# Nanobody mutations against a DUF2007 protein

The target is the DUF2007 domain-containing protein of *Caproiciproducens galactitolivorans*.

Target sequence: MEPWSRSEVYVGYSNSTFQDICSLFEVNKIAYDYHVENQFSGMGRMQDRMAVTRENPDFENLYTIYVAKPDLKQAKRILEQANIQ

Starting nanobody, numbered sequentially rather than by an antibody scheme: EVQLLESGGGLVQPGGSLRLSCAASGRTDSINLIGWFRQAPGKGREFVATILRNTGRTYYGDSVKGRFTISRDNSKNTAYLQMNSLRAEDTAVYYCAAIELRFGRGGGPSPKYYWGQGTQVTVSS

Structure prediction before any mutation:
């Protein structure tokens, strides 16, 4: 999916919410892409990365889900109907 | 693997009710959602309802919203579909389905569907 033809539909730190949204889009046949950014990967020593992760487990990964721009309205309606955001 | 066993189908009059059950067994801890699809003669398979594993949230197809309720009993690994105010157009084979999303492979999540054998629901006067 080309970056200029897609929109963010979800950005958050919850792995469980991320997986639920992916599952909803699968059953509704909504094409989607995702990106996972590890927030601590730029730290130098491995010991420091492990300590930051242990202290901040809820913020280790930032999840982004994209849908095609024409699907954005439908995708948001699906999330609303499932009481997500 | 995951095995799904449906029960509760049958013949009912319009306006009546039925409750379908789907008992899941095997490696159920990897399942992202459990739900129901249906297929009427000569039509494609239509989404009916799902309950999301991680949050317990429910989602319904437009044609059944307000009439059907999906629920689960985690102590029995069983999902239920309560079907009220049944209509002739609800006549179909109902399939329990489970989806496993496999993350960590190149290219993004790959869904794997598990299907039950189906149970017939017939709404006729």
């Amino acid at each position: 999916m080309e970056p200029w033809s897609r929109s963010e539909v979800y950005v958050g730190y919850s792995n469980s919410t991320f997986q639920d949204i992916c599952s909803l889009f699968e059953v509704n046949k909504i094409a989607y892409d995702y990106h996972v950014e590890n927030q601590f990967s730029g730290m130098g020593r491995m010991q420091d990365r492990m300590a930051v992760t242990r202290e901040n487990p809820d913020f280790e990964n930032l999840y982004t889900i994209y849908v095609a721009k024409p699907d954005l309205k439908q995708a948001k309606r699906i999330l609303e109907q499932a009481n997500i955001q | 693997e995951v095995q799904l066993l449906e029960s509760g189908g049958g013949l009912v009059q319009p306006g009546g009710s039925l409750r379908l059950s789907c008992a899941a067994s095997g490696r159920t801890d990897s399942i992202n959602l459990i739900g129901w699809f249906r297929q009427a003669p000569g039509k494609g398979r239509e989404f009916v309802a799902t309950i999301l594993r991680n949050t317990g949230r429910t989602y319904y197809g437009d044609s059944v919203k307000g009439r059907f309720t999906i629920s689960r009993d985690n102590s029995k690994n069983t999902a239920y579909l309560q079907m009220n105010s049944l209509r002739a157009e609800d006549t179909a084979v109902y399939y329990c389905a489970a989806i496993e999303l496999r993350f960590g492979r190149g290219g993004g999540p790959s869904p794997k569907y598990y299907w039950g054998q189906g149970t017939q629901v017939t709404v006729s006067s």

Every structure and binding outcome here is a computed prediction, and none has been measured.

## Glycine 108 to arginine, tyrosine 113 to tryptophan

In the binder's CDR3, Gly108 grazes target Tyr34, and Tyr113 grazes target Glu26 and Val27. The mutant scores above the starting design and becomes the incumbent. Arg108 forms a salt bridge with Glu26 and rests against target Tyr32, while the larger Trp113 ring covers Glu26 and Val27. Either could explain the gain.

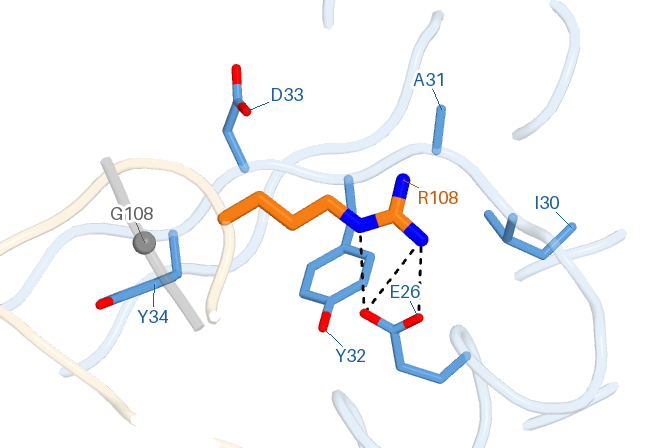
Glycine 108 to arginine, old residue in gray and new in orange, with target residues including Glu26 and Tyr32 in blue. Only one of the repeated predictions is pictured each time, with dashes for its possible hydrogen bonds; the text counts only contacts that most of the models share.

## Asparagine 54 to serine, arginine 108 to glycine

Asn54 in CDR2 touches target Ser16 and hydrogen-bonds to Asp20; binder Arg108 pairs with target Glu26. This mutant scores level with the incumbent, which stays. Ser54 keeps both partners, while Gly108 loses the salt bridge, suggesting that bridge is dispensable.

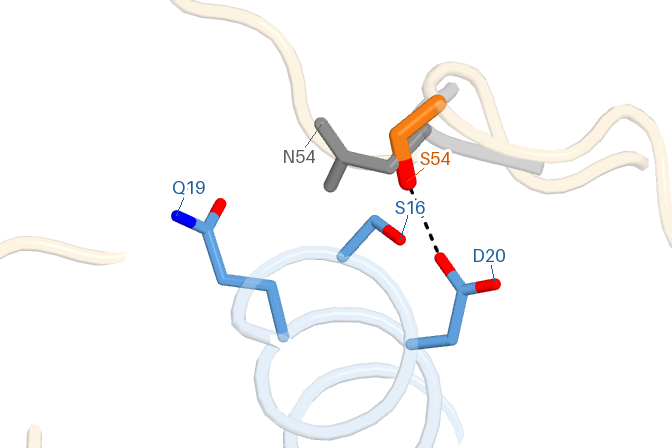
Asparagine 54 to serine, with target Ser16, Gln19 and Asp20.

## Asparagine 54 to arginine

Binder Asn54, against target Ser16 and Asp20, now changes alone. The result scores above the incumbent and is carried forward. Arg54 hydrogen-bonds to target Gln19 instead, and binder Arg57 gains a salt bridge with Asp20. The benefit may come from this rearranged polar network.

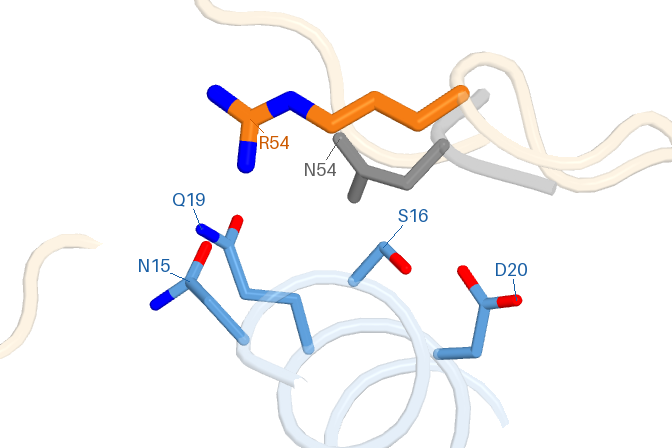
Asparagine 54 to arginine, with target Ser16, Gln19 and Asp20.

## Isoleucine 99 to leucine, glycine 107 to lysine

In CDR3, Ile99 touches target Glu26, and Gly107 shares a backbone hydrogen bond with target Tyr34. The pair scores above the incumbent, and both mutations are kept. Leu99 reaches target Ser23 as well as Glu26, while Lys107 retains the backbone bond and lies against target Asp33. A closer fit to the helix and complementary charge are both plausible contributors.

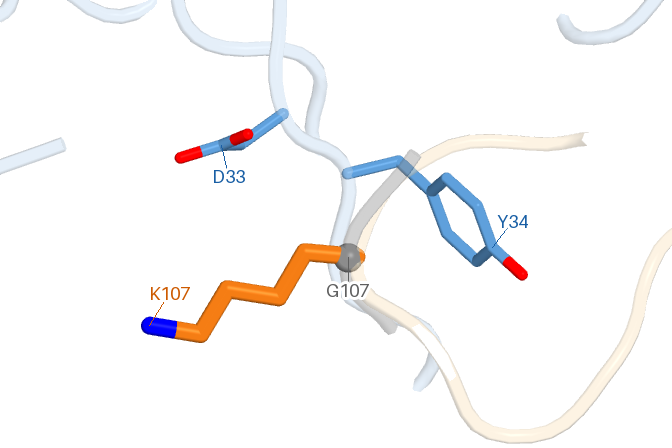
Glycine 107 to lysine, with target Asp33 and Tyr34.

## Lysine 107 to glycine, proline 109 to alanine

Binder Lys107 contacts target Asp33, and binder Pro109 sits against target Tyr32 and Tyr34. Replacing both makes little difference, so the incumbent stays. Those side-chain contacts disappear, but Gly107 still bonds to Tyr34 and Ala109 adds a backbone hydrogen bond to Tyr32, which may compensate.

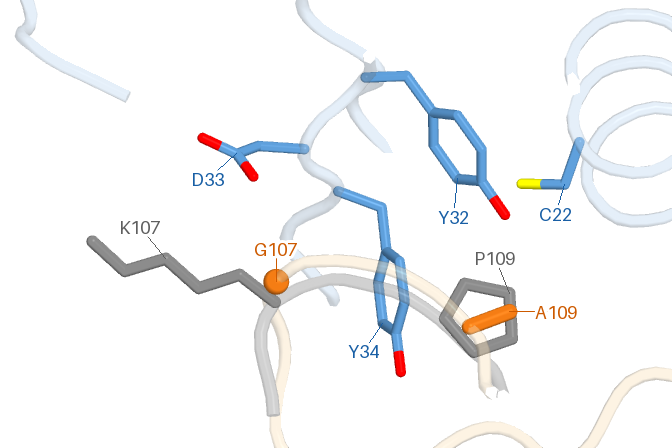
Lysine 107 to glycine and proline 109 to alanine, with target Tyr32, Asp33 and Tyr34.

## Leucine 52 to asparagine, leucine 101 to arginine

Leu52 in CDR2 lies against target Asp20 and Leu24; Leu101 in CDR3 covers target Cys22, Ser23 and Glu26. The mutant scores far below the incumbent. No reliable binding arrangement is predicted. Polar replacements probably disrupt packing along the helix, though neither can be blamed individually.

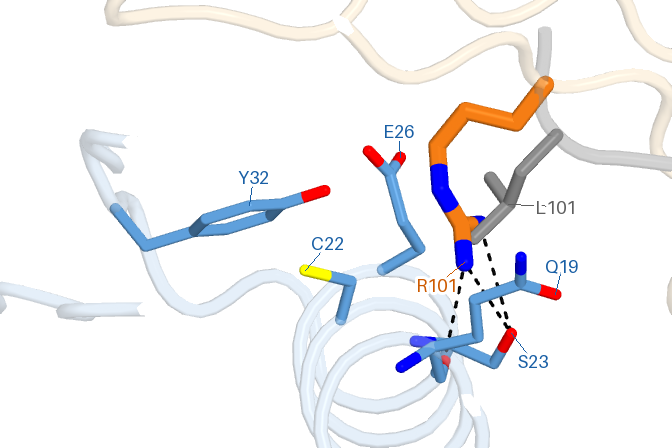
Leucine 101 to arginine, with target Cys22, Ser23 and Glu26.

## Leucine 33 to glutamine, proline 109 to tryptophan

Leu33 in CDR1 touches target Ser23, while binder Pro109 meets target Tyr32 and Tyr34. Together these mutations score far below the incumbent. The binder cannot be placed with confidence, so crowding by tryptophan and lost nonpolar contact at position 33 remain guesses.

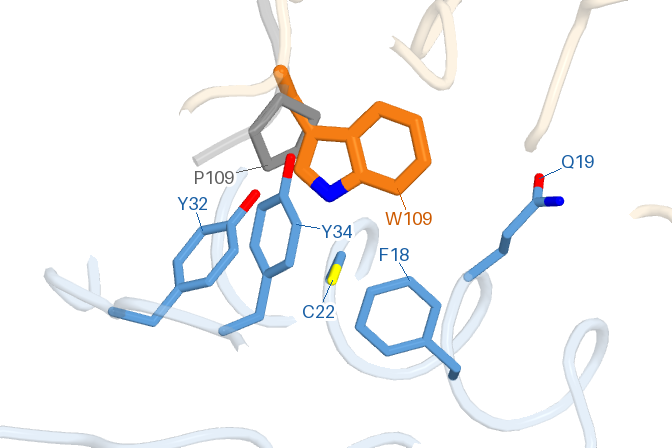
Proline 109 to tryptophan, with target Cys22, Tyr32 and Tyr34.

## Arginine 57 to lysine, leucine 101 to histidine

Arg57 in CDR2 engages target Thr17, Asp20 and Ile84, and binder Leu101 rests on the helix around target Ser23. This combination scores far below the incumbent. Lys57 shifts to target Asn83, giving up the Asp20 salt bridge; His101 keeps leucine's partners and adds a hydrogen bond to Ser23. The lost bridge or the cost of burying a polar ring may be responsible.

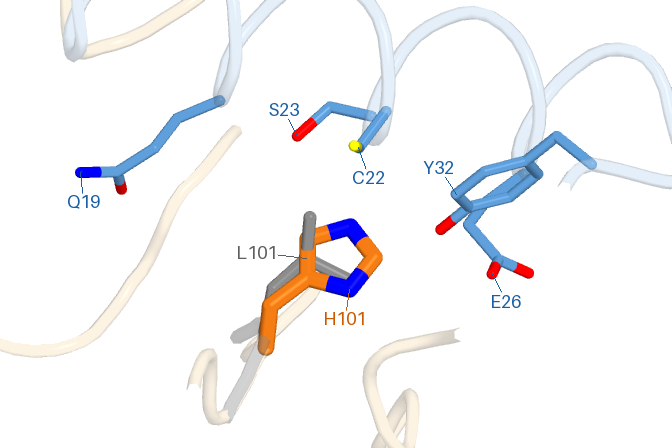
Leucine 101 to histidine, with target Cys22, Ser23 and Glu26.

## Leucine 99 to alanine

Binder Leu99 fits against target Ser23 and Glu26. With this side chain shortened, the design scores far below the incumbent. Ala99 makes no consistent contact with the target, suggesting that the position needs enough nonpolar bulk to reach the helix.

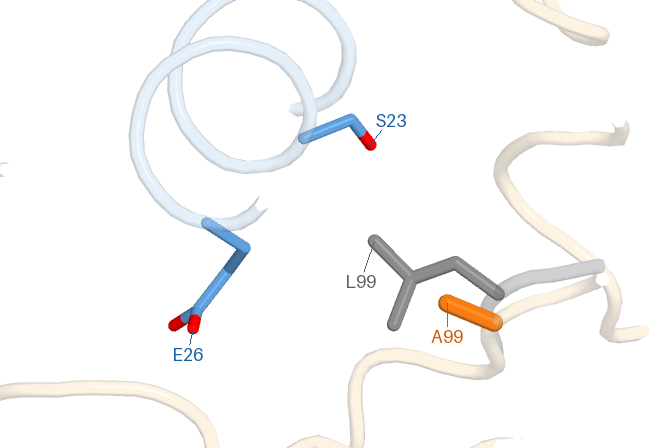
Leucine 99 to alanine, with target Ser23 and Glu26.

## Asparagine 32 to tyrosine, glycine 104 to leucine

Asn32 in CDR1 hydrogen-bonds to target Gln19, and the backbone of CDR3's Gly104 bonds to target Tyr34. The mutant scores far below the incumbent. The new tyrosine touches Gln19 without a hydrogen bond. Leu104 keeps its bond, but binder Gly106 loses one to Tyr34. Either lost polar pairing or a CDR3 deprived of glycine's flexibility could account for the drop.

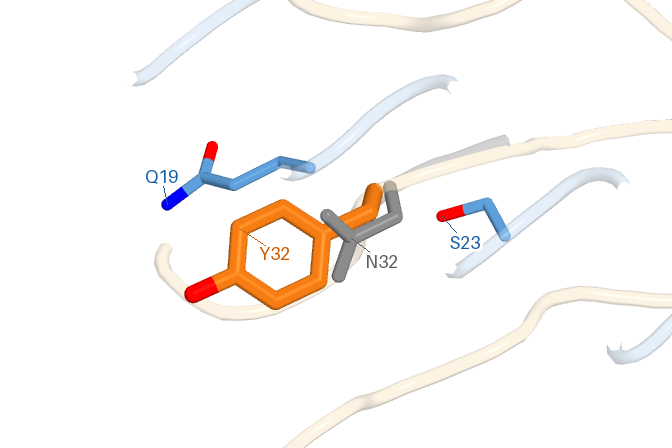
Asparagine 32 to tyrosine, with target Gln19 and Ser23.

## Glycine 106 to glutamate, arginine 108 to tyrosine

Binder Gly106 bonds through its backbone to target Tyr34; binder Arg108 contacts target Glu26 and Tyr32. The outcome is roughly a tie, leaving the incumbent in place. Glu106 preserves the backbone bond, and Tyr108 only brushes the two target tyrosines. Again, the Glu26 salt bridge appears optional.

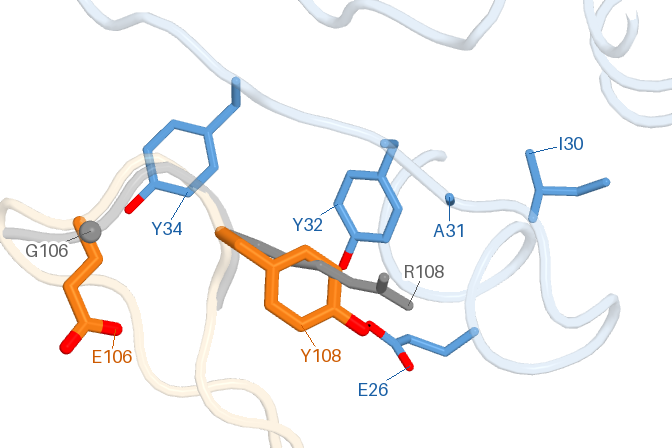
Glycine 106 to glutamate and arginine 108 to tyrosine, with target Glu26, Tyr32 and Tyr34.

## Leucine 52 to lysine, phenylalanine 103 to tryptophan

Binder Leu52 contacts target Asp20 and Leu24, while Phe103 in CDR3 nestles among target Phe18, Gln19, Cys22 and Tyr34. The pair scores far below the incumbent. The predicted complex is too uncertain to read, but charge beside Leu24 or an oversized ring at position 103 could spoil the fit.

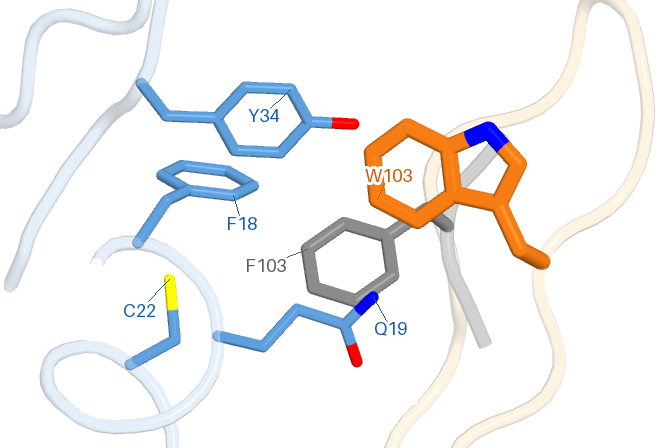
Phenylalanine 103 to tryptophan, overlaid on the incumbent's pose, with target Phe18, Gln19, Cys22 and Tyr34.

## Arginine 57 to glycine, arginine 108 to histidine

These binder arginines form salt bridges with target Asp20 and Glu26, respectively. Without them, the design scores below the incumbent. Gly57 hardly reaches the target, whereas His108 hydrogen-bonds to Glu26 and still touches target Tyr32. Since position 108 tolerates other replacements, losing Arg57 is the likelier cause.

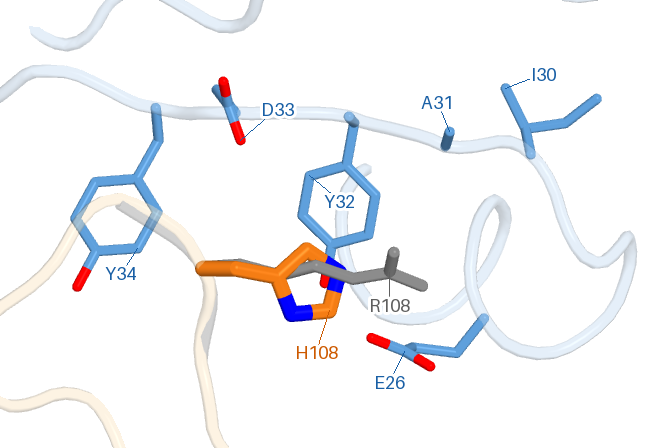
Arginine 108 to histidine, with target Glu26 and Tyr32.

## Arginine 54 to threonine, arginine 108 to threonine

Binder Arg54 bonds to target Gln19, and binder Arg108 to target Glu26. The mutant scores about even with the incumbent and is not adopted. Both threonines make only glancing contact. The contacts do not explain why giving up Arg54, helpful earlier, costs so little here.

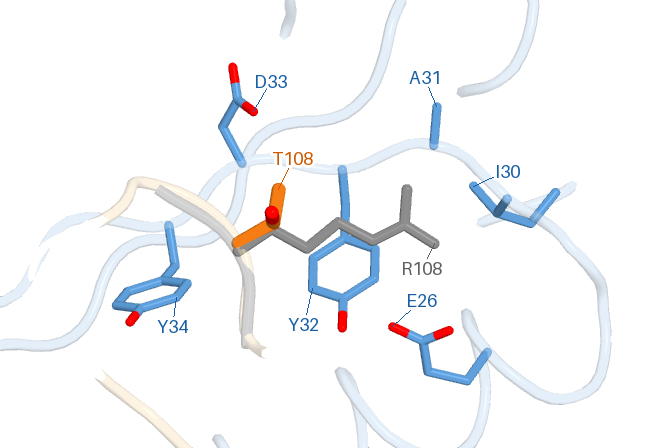
Arginine 108 to threonine, with target Glu26, Tyr32, Asp33 and Tyr34.

## Phenylalanine 103 to tyrosine

Binder Phe103 touches target Phe18, Gln19, Cys22 and Tyr34. Adding a hydroxyl leaves the design level with the incumbent, so phenylalanine stays. Tyr103 keeps all these partners except Cys22, probably because its ring fills much the same space.

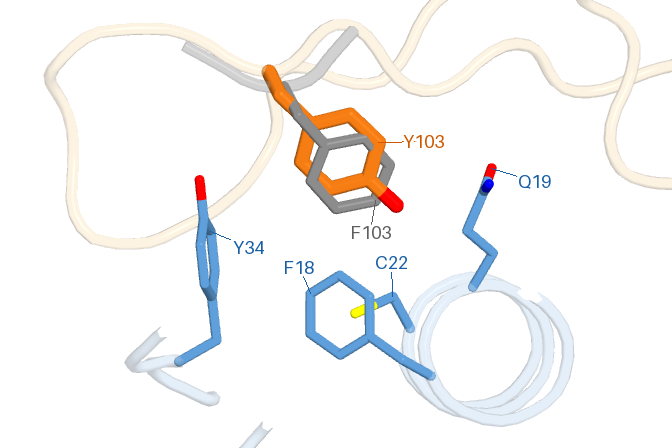
Phenylalanine 103 to tyrosine, with target Phe18, Gln19, Cys22 and Tyr34.

## Threonine 58 to serine, phenylalanine 103 to tyrosine

Thr58 in CDR2 skims target Gln81 and Ala82, while binder Phe103 sits by target Phe18 and Tyr34. This mutant scores below the incumbent. Ser58 remains peripheral and Tyr103 sits as it does alone, but binder Arg57 loses its bonds to target Thr17 and Asp20. Threonine may help position its neighbor, or the two mutations may interact.

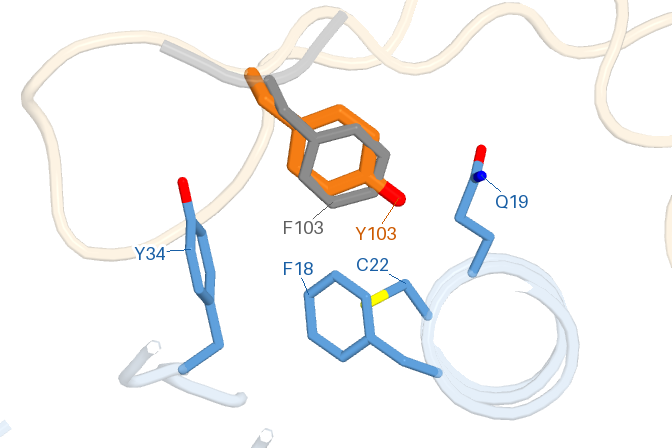
Phenylalanine 103 to tyrosine in the double mutant, with target Phe18, Gln19, Cys22 and Tyr34.

## Tyrosine 59 to leucine

Tyr59 in CDR2 covers target Leu24 and Ile78 and hydrogen-bonds to target Asn28 and Gln81. The leucine version scores on a par with the incumbent and does not replace it. Leu59 retains contact with Leu24 and Gln81 without either hydrogen bond, suggesting that nonpolar bulk matters more here.

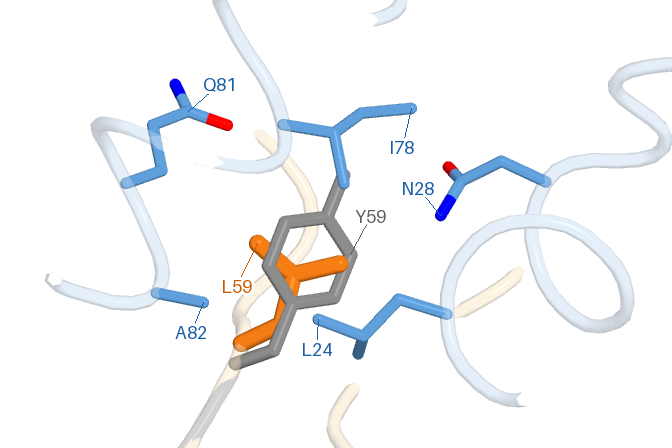
Tyrosine 59 to leucine, with target Leu24, Asn28, Ile78 and Gln81.

## Tyrosine 59 to serine, phenylalanine 103 to tyrosine

Binder Tyr59 spans target Leu24 and Ile78, and binder Phe103 meets target Phe18 and Tyr34. The combination scores far below the incumbent. Ser59 scarcely reaches Leu24, while Tyr103 retains most of the ring's contacts. Because Tyr103 alone is tolerated, lost bulk at position 59 is the likely cause.

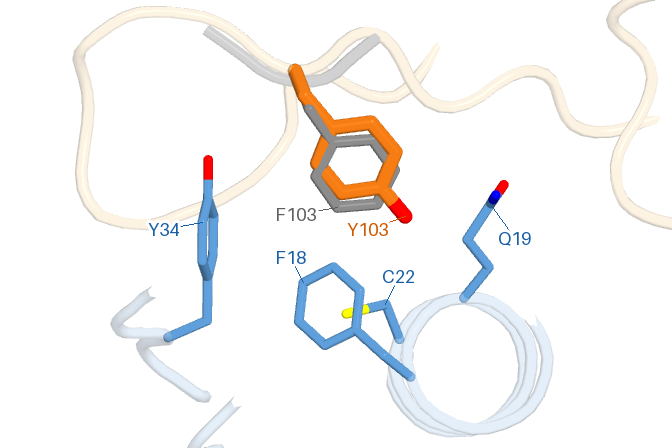
Phenylalanine 103 to tyrosine in this mutant, with target Phe18, Gln19, Cys22 and Tyr34.

## The resulting design

The best design is the fourth mutant, which scores far above the start and has a confidently predicted interface. It carries asparagine 54 to arginine, isoleucine 99 to leucine, glycine 107 to lysine, glycine 108 to arginine and tyrosine 113 to tryptophan.

Final sequence: EVQLLESGGGLVQPGGSLRLSCAASGRTDSINLIGWFRQAPGKGREFVATILRRTGRTYYGDSVKGRFTISRDNSKNTAYLQMNSLRAEDTAVYYCAALELRFGRGKRPSPKWYWGQGTQVTVSS

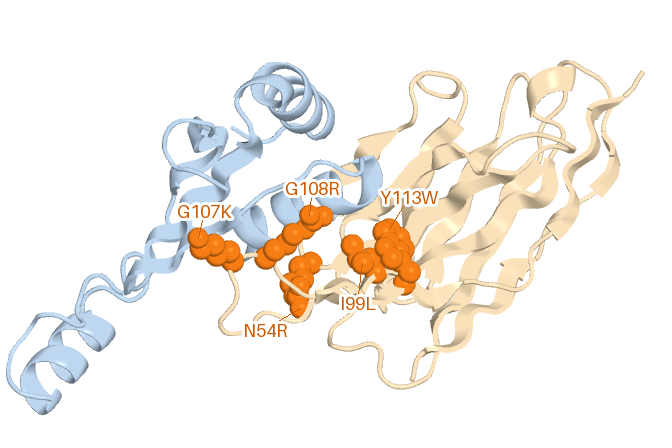
The final complex, target in pale blue and binder in pale orange, with side chains that differ from the start as orange spheres.

## What this target wants

The predictions favor nonpolar side chains fitted along the target helix from Phe18 to Val27. The clearest case is binder Leu99, followed by tyrosine or leucine at 59 and phenylalanine or tyrosine at 103. Binder Leu52 and Leu101 also appear important, although that evidence comes only from double mutants.

Around this core, the predictions favor binder Arg57 paired with target Asp20, hydrogen bonds from binder Asn32 and perhaps Arg54 to target Gln19, and a CDR3 backbone that bonds to target Tyr34. Binder Trp113 is worth retaining, though never tested alone, while positions 106 to 108 look permissive.

The predictions argue against very small residues at binder positions 59 and 99. Less certainly, they discourage polar or charged replacements at 33, 52 and 101, tryptophan at 103 or 109, and added bulk at 32 or 104.